# Reshaping a minibinder against a single-stranded DNA-binding protein

Our target was a single-stranded DNA-binding protein from Azonexaceae, a type of protein that shields exposed DNA strands.

The target sequence: MLKVSVETEVIDLKTGISAKTGKPYNIREQEAWMYGYGRDGQPQKHPQKIKLTLDDEQEKGYPVGQYILDPASIYVDRFGQVAIRARLRVPAAAVPAQPKAA

The starting 76-residue minibinder: GRIRYVRAFRDDRAGLIEIYDLDTDDLIDVLEDEDVILYLRDGYVFIEVKDDDDGDLYAVEPRYFNVNVKNLYDYQ

Computed backbone of the complex, before any changes:
Amino acid sequence: MLKVSVETEVIDLKTGISAKTGKPYNIREQEAWMYGYGRDGQPQKHPQKIKLTLDDEQEKGYPVGQYILDPASIYVDRFGQVAIRARLRVPAAAVPAQPKAA
Amino acid sequence: GRIRYVRAFRDDRAGLIEIYDLDTDDLIDVLEDEDVILYLRDGYVFIEVKDDDDGDLYAVEPRYFNVNVKNLYDYQ
């Protein structure tokens, strides 16, 4: 699992109107930090900065916190090639023990 | 029209092509897949808006574009 840290909720807005088509566009980006692996297959101690493009359905960016790269980030595009569009998921956590049934 | 050399990125899920200035890396345009034609010419991938006979063209080096040139015929 690739660990990703979100340290700020700031969203960078890239908006405008296409000079070629006249259609509006709005791209929202959020900075995050990903812990990758080195060439030797060892986990890196220091994260590298990444930019996350938010989906239109996301009204807000990711809250500050610790995440993993969602496996759904990796998909097969319409050309049959492996493609990546980074998404974050909260790591699975142990469900707290309930003091009693129901 | 004139050729503007750029960096480009295709967001396959959104159906968009993002156009970036080579020098500043600023986003300068966003085009929808359905509005453009992609083709290889003189070692560049050209991005041309359909039915825009007079418009300038965007050109991107294949190594700076995330669309494999083998797939460009699917945009024709």

The site lay mostly on the target's strands and loops. One stretch offered Lys14, Lys20 and Lys23 alongside Tyr25 and Ile27, and another offered Arg78, Phe79 and Arg85. Every structure and effect on binding here came from computation, not experiment. At each step, we compared a variant with the parent sequence, the best design up to that point.

## Step 1: G55E

We began in a binder loop, where Gly55 made no lasting contact with the target. Glutamate was predicted to be tolerated, without benefit, and the parent sequence stayed. The new side chain found no partner either, which probably explained the indifference.

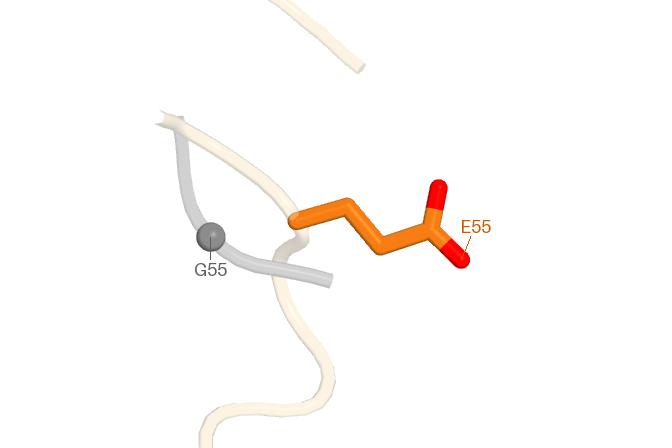
G55E, with the old residue in gray overlaid on the new in orange; target residues, blue in the close-ups, are too distant to appear here. Dashes in these pictures mark polar contacts in a single prediction; a bond that most other predictions lack is treated as absent in the text.

## Step 2: R10W

Arg10, on the binder's second strand, sat near another positive charge, the target's Arg78. The substitution was computed to be favorable and entered the parent sequence. Trp10 lay against the target's Arg78 and Phe79, and the binder's Asp12 gained a backbone hydrogen bond to that arginine. We had probably exchanged repulsion for aromatic packing.

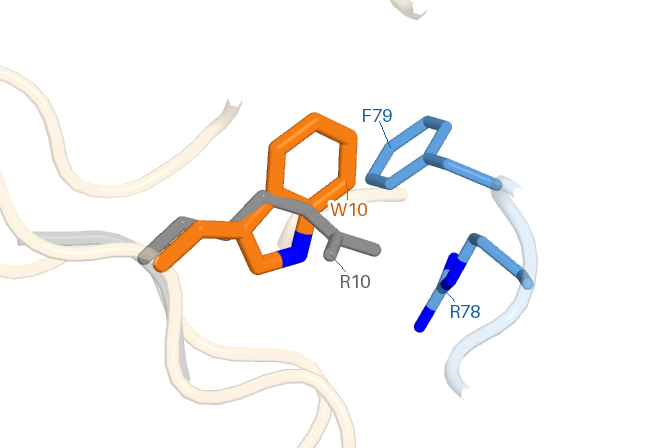
R10W beside the target's Arg78 and Phe79.

## Step 3: D12W and L72V

The binder's loop residue Asp12 touched the target's Asp77 and held Arg78 through a salt bridge and a backbone hydrogen bond. Leu72, in the binder's helix, had no regular partner. Together, the substitutions were predicted to be damaging and were dropped.

Trp12 rested on the target's Tyr75 and Asp77 but let go of Arg78, while Val72 stayed out of contact. The lost polar bonds were the likelier cause, though neither change was tested alone.

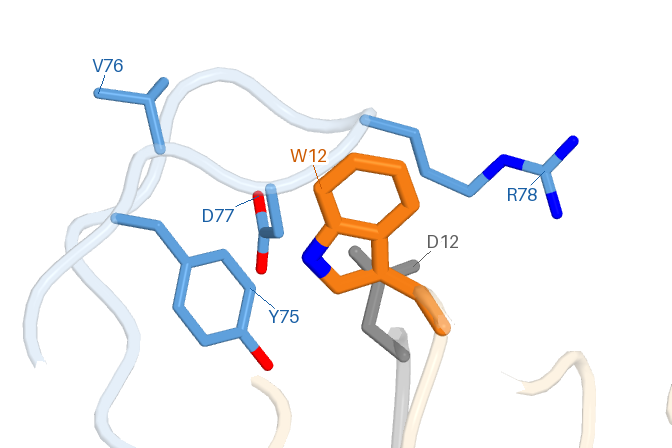
D12W with the target's Tyr75, Val76, Asp77 and Arg78.

## Step 4: D29L and N68L

Asp29, on the binder's fourth strand, hydrogen-bonded to the target's Ser18, while the loop residue Asn68 made a backbone hydrogen bond to the target's Gln81. This pair was computed to be strongly unfavorable, so we kept the parent sequence.

The binder shifted, with Leu29 meeting the target's Ile17 and Ala19, and Leu68 its Gln81. Some packing against the target's Lys20 and Arg85 disappeared. Losing the Ser18 bond may have loosened an anchor, but this step could not separate the two changes.

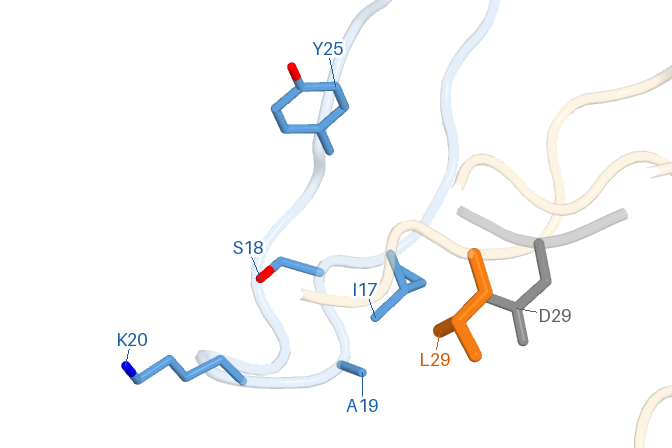
D29L among the target's Ile17, Ser18, Ala19, Lys20 and Tyr25.

## Step 5: L57E

On the binder's seventh strand, Leu57 only grazed the target's Lys20. The predicted effect was neutral, leaving the parent sequence unchanged. Glu57 hardly reached the lysine either, so its opposite charge apparently added little.

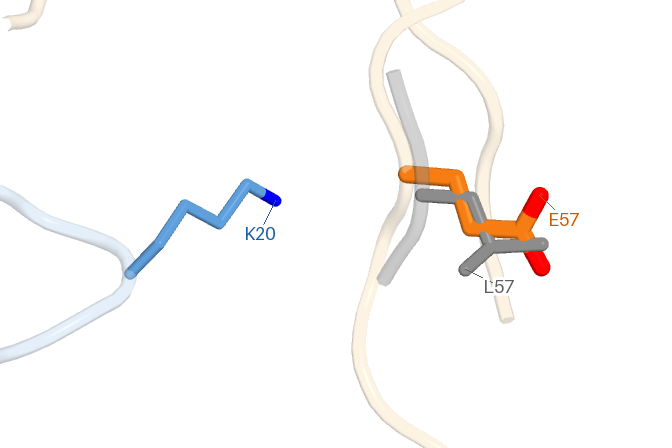
L57E near the target's Lys20.

## Step 6: E18R and E32D

Here two binder strand residues changed: Glu18, which leaned on the target's Ile27, and Glu32, which formed a salt bridge with its Lys23. The combination was predicted to be tolerated but no better, and was not retained. Arg18 still met Ile27 and Asp32 kept the bridge, so the replacements seemed to do the same jobs.

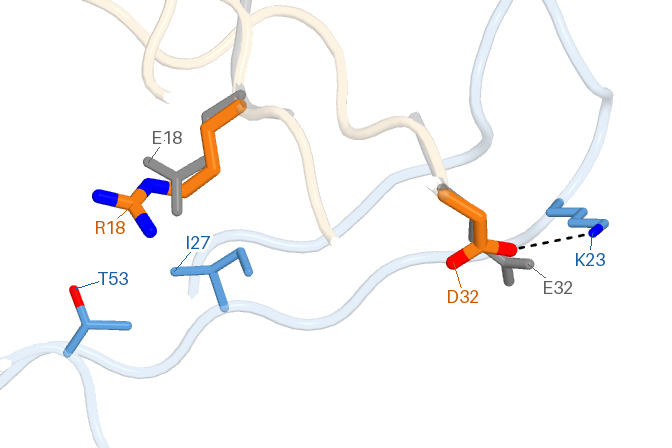
E18R and E32D with the target's Lys23, Ile27 and Thr53.

## Step 7: D35W

From a binder loop, Asp35 also formed a salt bridge with the target's Lys23. Tryptophan here was computed to be unfavorable and was set aside. It found no stable contact, suggesting that we had given up a useful charge pair for an idle ring.

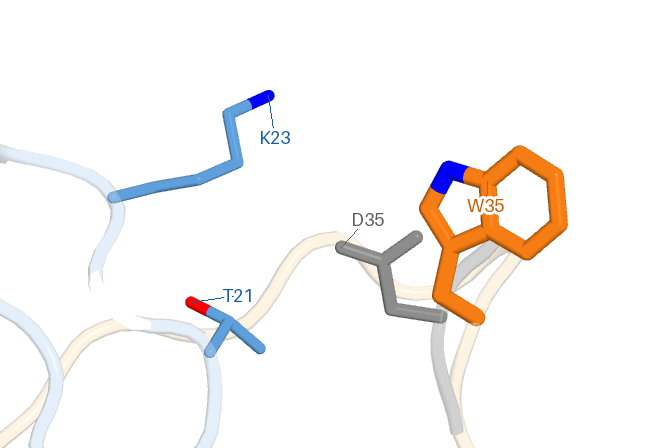
D35W with the target's Thr21 and Lys23.

## Step 8: L27F

Leu27, in a binder loop, rested against the target's Lys14. The substitution was predicted to be damaging, and leucine stayed. Yet Phe27 kept that contact and also reached the target's Tyr25. The contacts did not explain the result, a reminder that touching more need not help.

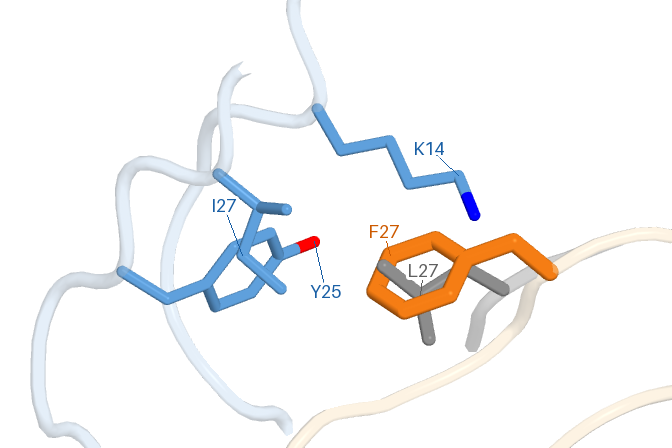
L27F beside the target's Lys14, Tyr25 and Ile27.

## Step 9: L27M and N68L

We returned to the binder's Leu27, against the target's Lys14, and Asn68, with its backbone bond to the target's Gln81. Predicted to be advantageous as a pair, both substitutions joined the parent sequence.

Met27 touched the target's Lys14 and Ile27, while the binder's Glu18 left that isoleucine. Leu68 kept the backbone bond and added packing on Gln81. Flexible methionine may have fitted where a rigid ring had not, although either substitution could have supplied the gain. With N68L present here too, D29L became the likelier culprit in step 4.

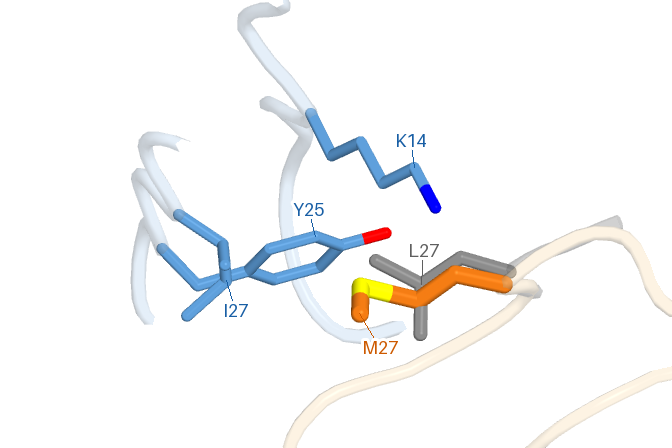
L27M beside the target's Lys14, Tyr25 and Ile27.

## Step 10: D11I

Asp11, on the binder's second strand, lay against the target's Arg85 and formed a salt bridge with it. Isoleucine was computed to be unfavorable and was discarded. It preserved the packing but could not pair with the charge, which pointed to the bridge as the valuable part.

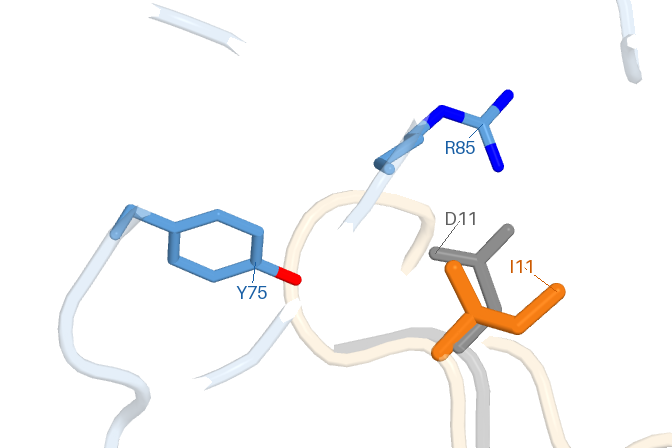
D11I with the target's Tyr75 and Arg85.

## Step 11: D11F

Next, an aromatic ring replaced the same Asp11, partner of the target's Arg85. This too was predicted to be damaging, and aspartate remained. Phe11 scarcely brushed Arg85, and the binder's Trp10 and Asp12 lost packing on the target's Arg78 and Tyr75, respectively. Both replacements suggested that position 11 needed its negative charge.

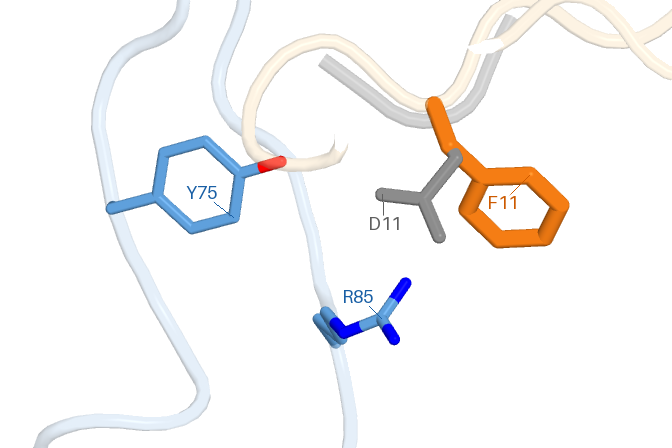
D11F with the target's Tyr75 and Arg85.

## Step 12: L16N and V67A

Leu16, on the binder's third strand, made only glancing contact with the target's Ile27, whereas the loop residue Val67 sat against the target's Phe79. We kept neither substitution, as the pair was computed to be unfavorable.

Asn16 remained marginal, but Ala67 lost Phe79, and the binder's Asn66, Leu68 and Asn71 lost hydrogen bonds to the target's Gln81. Valine may have steadied this region, though a cost from L16N could not be excluded.

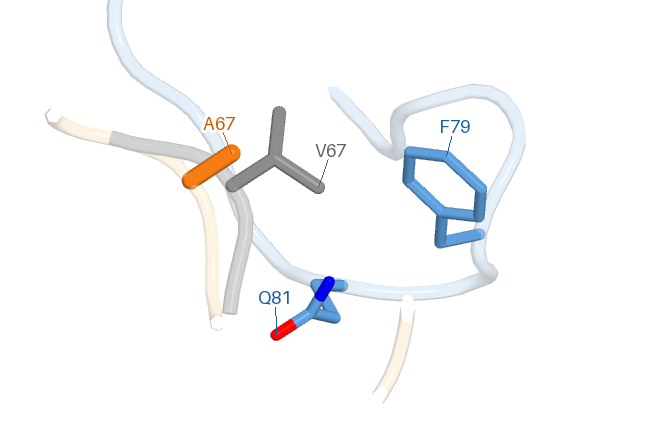
V67A with the target's Phe79 and Gln81.

## Step 13: D12F and V67I

By now the binder's Asp12 touched the target's Tyr75 and Asp77, and held Arg78 through hydrogen bonds and a salt bridge. The binder's Val67 still met the target's Phe79. Replacing both was predicted to be damaging, so the parent sequence stood.

Phe12 lay against the target's Asp77, Arg78 and Phe79 without the polar bonds. Ile67 lost steady contact, and backbone bonds to the target's Gln81 disappeared. Either set of losses could have been responsible.

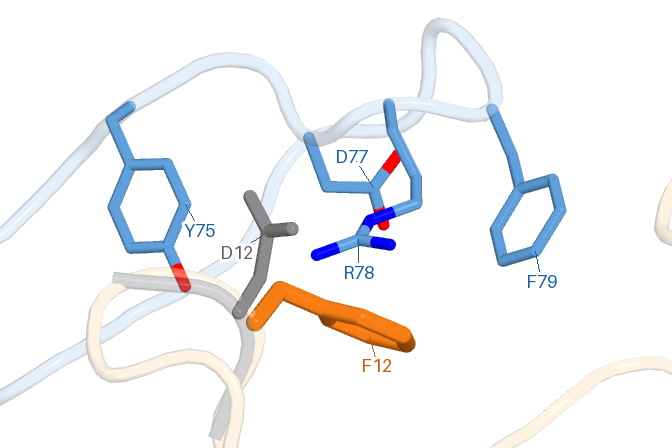
D12F among the target's Tyr75, Asp77, Arg78 and Phe79.

## Step 14: V67L

This time the binder's Val67, neighbor of the target's Phe79, changed alone. Even this conservative substitution was computed to be unfavorable, and we left it behind. Leu67 still reached Phe79, but the binder's Asn66 lost its bond to the target's Gln81, and the binder's Trp10 and Tyr75 came off the target's Arg78. Valine's compact shape probably suited the surrounding contacts better.

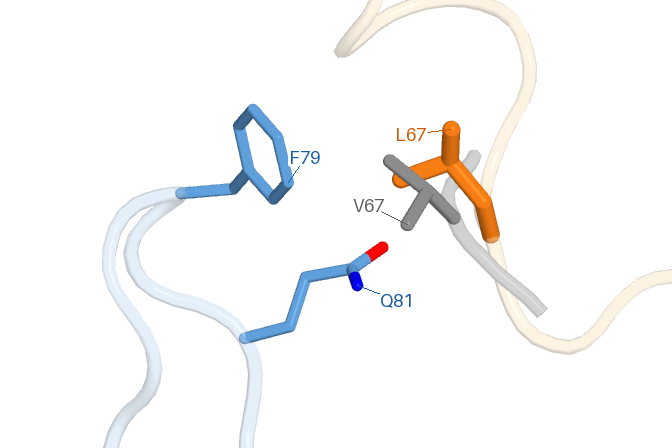
V67L with the target's Phe79 and Gln81.

## Step 15: D12N and V67A

Again we changed the binder's Asp12, bonded to the target's Arg78, together with Val67, against the target's Phe79. The variant was predicted to be severely damaging and was rejected.

Asn12 retained only its contact with the target's Asp77, and Ala67 had no stable partner. Since asparagine is close to aspartate in size, the missing charge plausibly mattered, perhaps compounded by the lost valine packing.

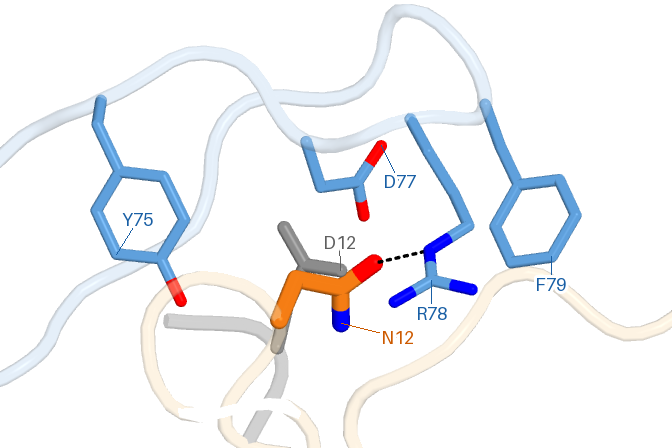
D12N among the target's Tyr75, Asp77, Arg78 and Phe79.

## Step 16: W10F

Back on the binder's second strand, Trp10 rested on the target's Arg78 and Phe79. Phenylalanine was predicted to be advantageous and was carried forward. It kept the same partners, so contacts alone did not explain the gain. Perhaps the smaller ring fitted more comfortably while still avoiding the original arginine's repulsion.

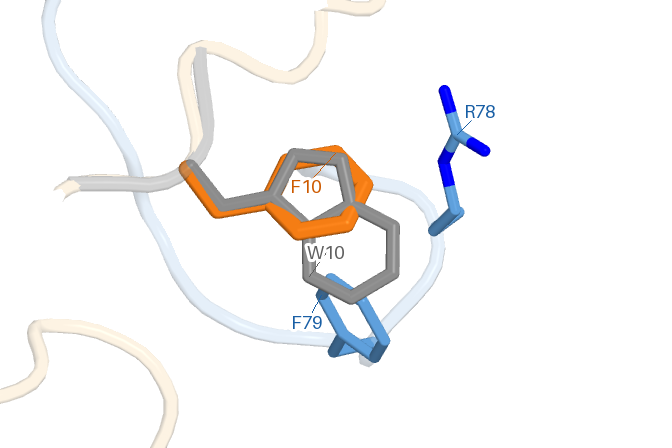
W10F beside the target's Arg78 and Phe79.

## The design with R10F, L27M and N68L

The best design overall carried these three substitutions and was computed to be far more favorable than the start, with a confidently predicted interface.

Its sequence: GRIRYVRAFFDDRAGLIEIYDLDTDDMIDVLEDEDVILYLRDGYVFIEVKDDDDGDLYAVEPRYFNVLVKNLYDYQ

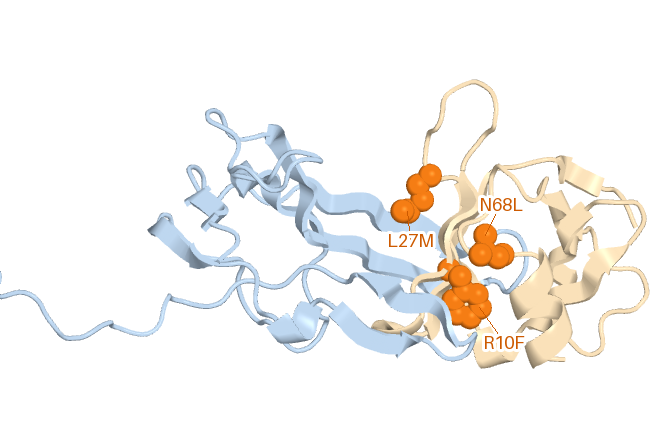
The whole final complex, with the target pale blue, the binder pale orange and the side chains changed by R10F, L27M and N68L as orange spheres.

So what did this target want? The predictions favored acidic binder residues facing its positive charges: Asp11 at Arg85, Asp12 and Asp33 at Arg78, and Asp35 plus an acid at position 32 for Lys23. They also appeared to favor keeping the binder's Asp29 bonded to the target's Ser18.

Around those polar contacts, they favored hydrophobic side chains of particular shapes. That meant an aromatic ring at binder position 10, preferably phenylalanine, against the target's Arg78 and Phe79, with the binder's Val67 also meeting Phe79. The binder's Met27 and Leu68 were favored together, the first against the target's Lys14 and Ile27, the second against its Gln81.

The predictions argued against a positive charge at binder position 10, phenylalanine at 27 or a reshaped Val67, and most consistently against trading a salt bridge for hydrophobic bulk.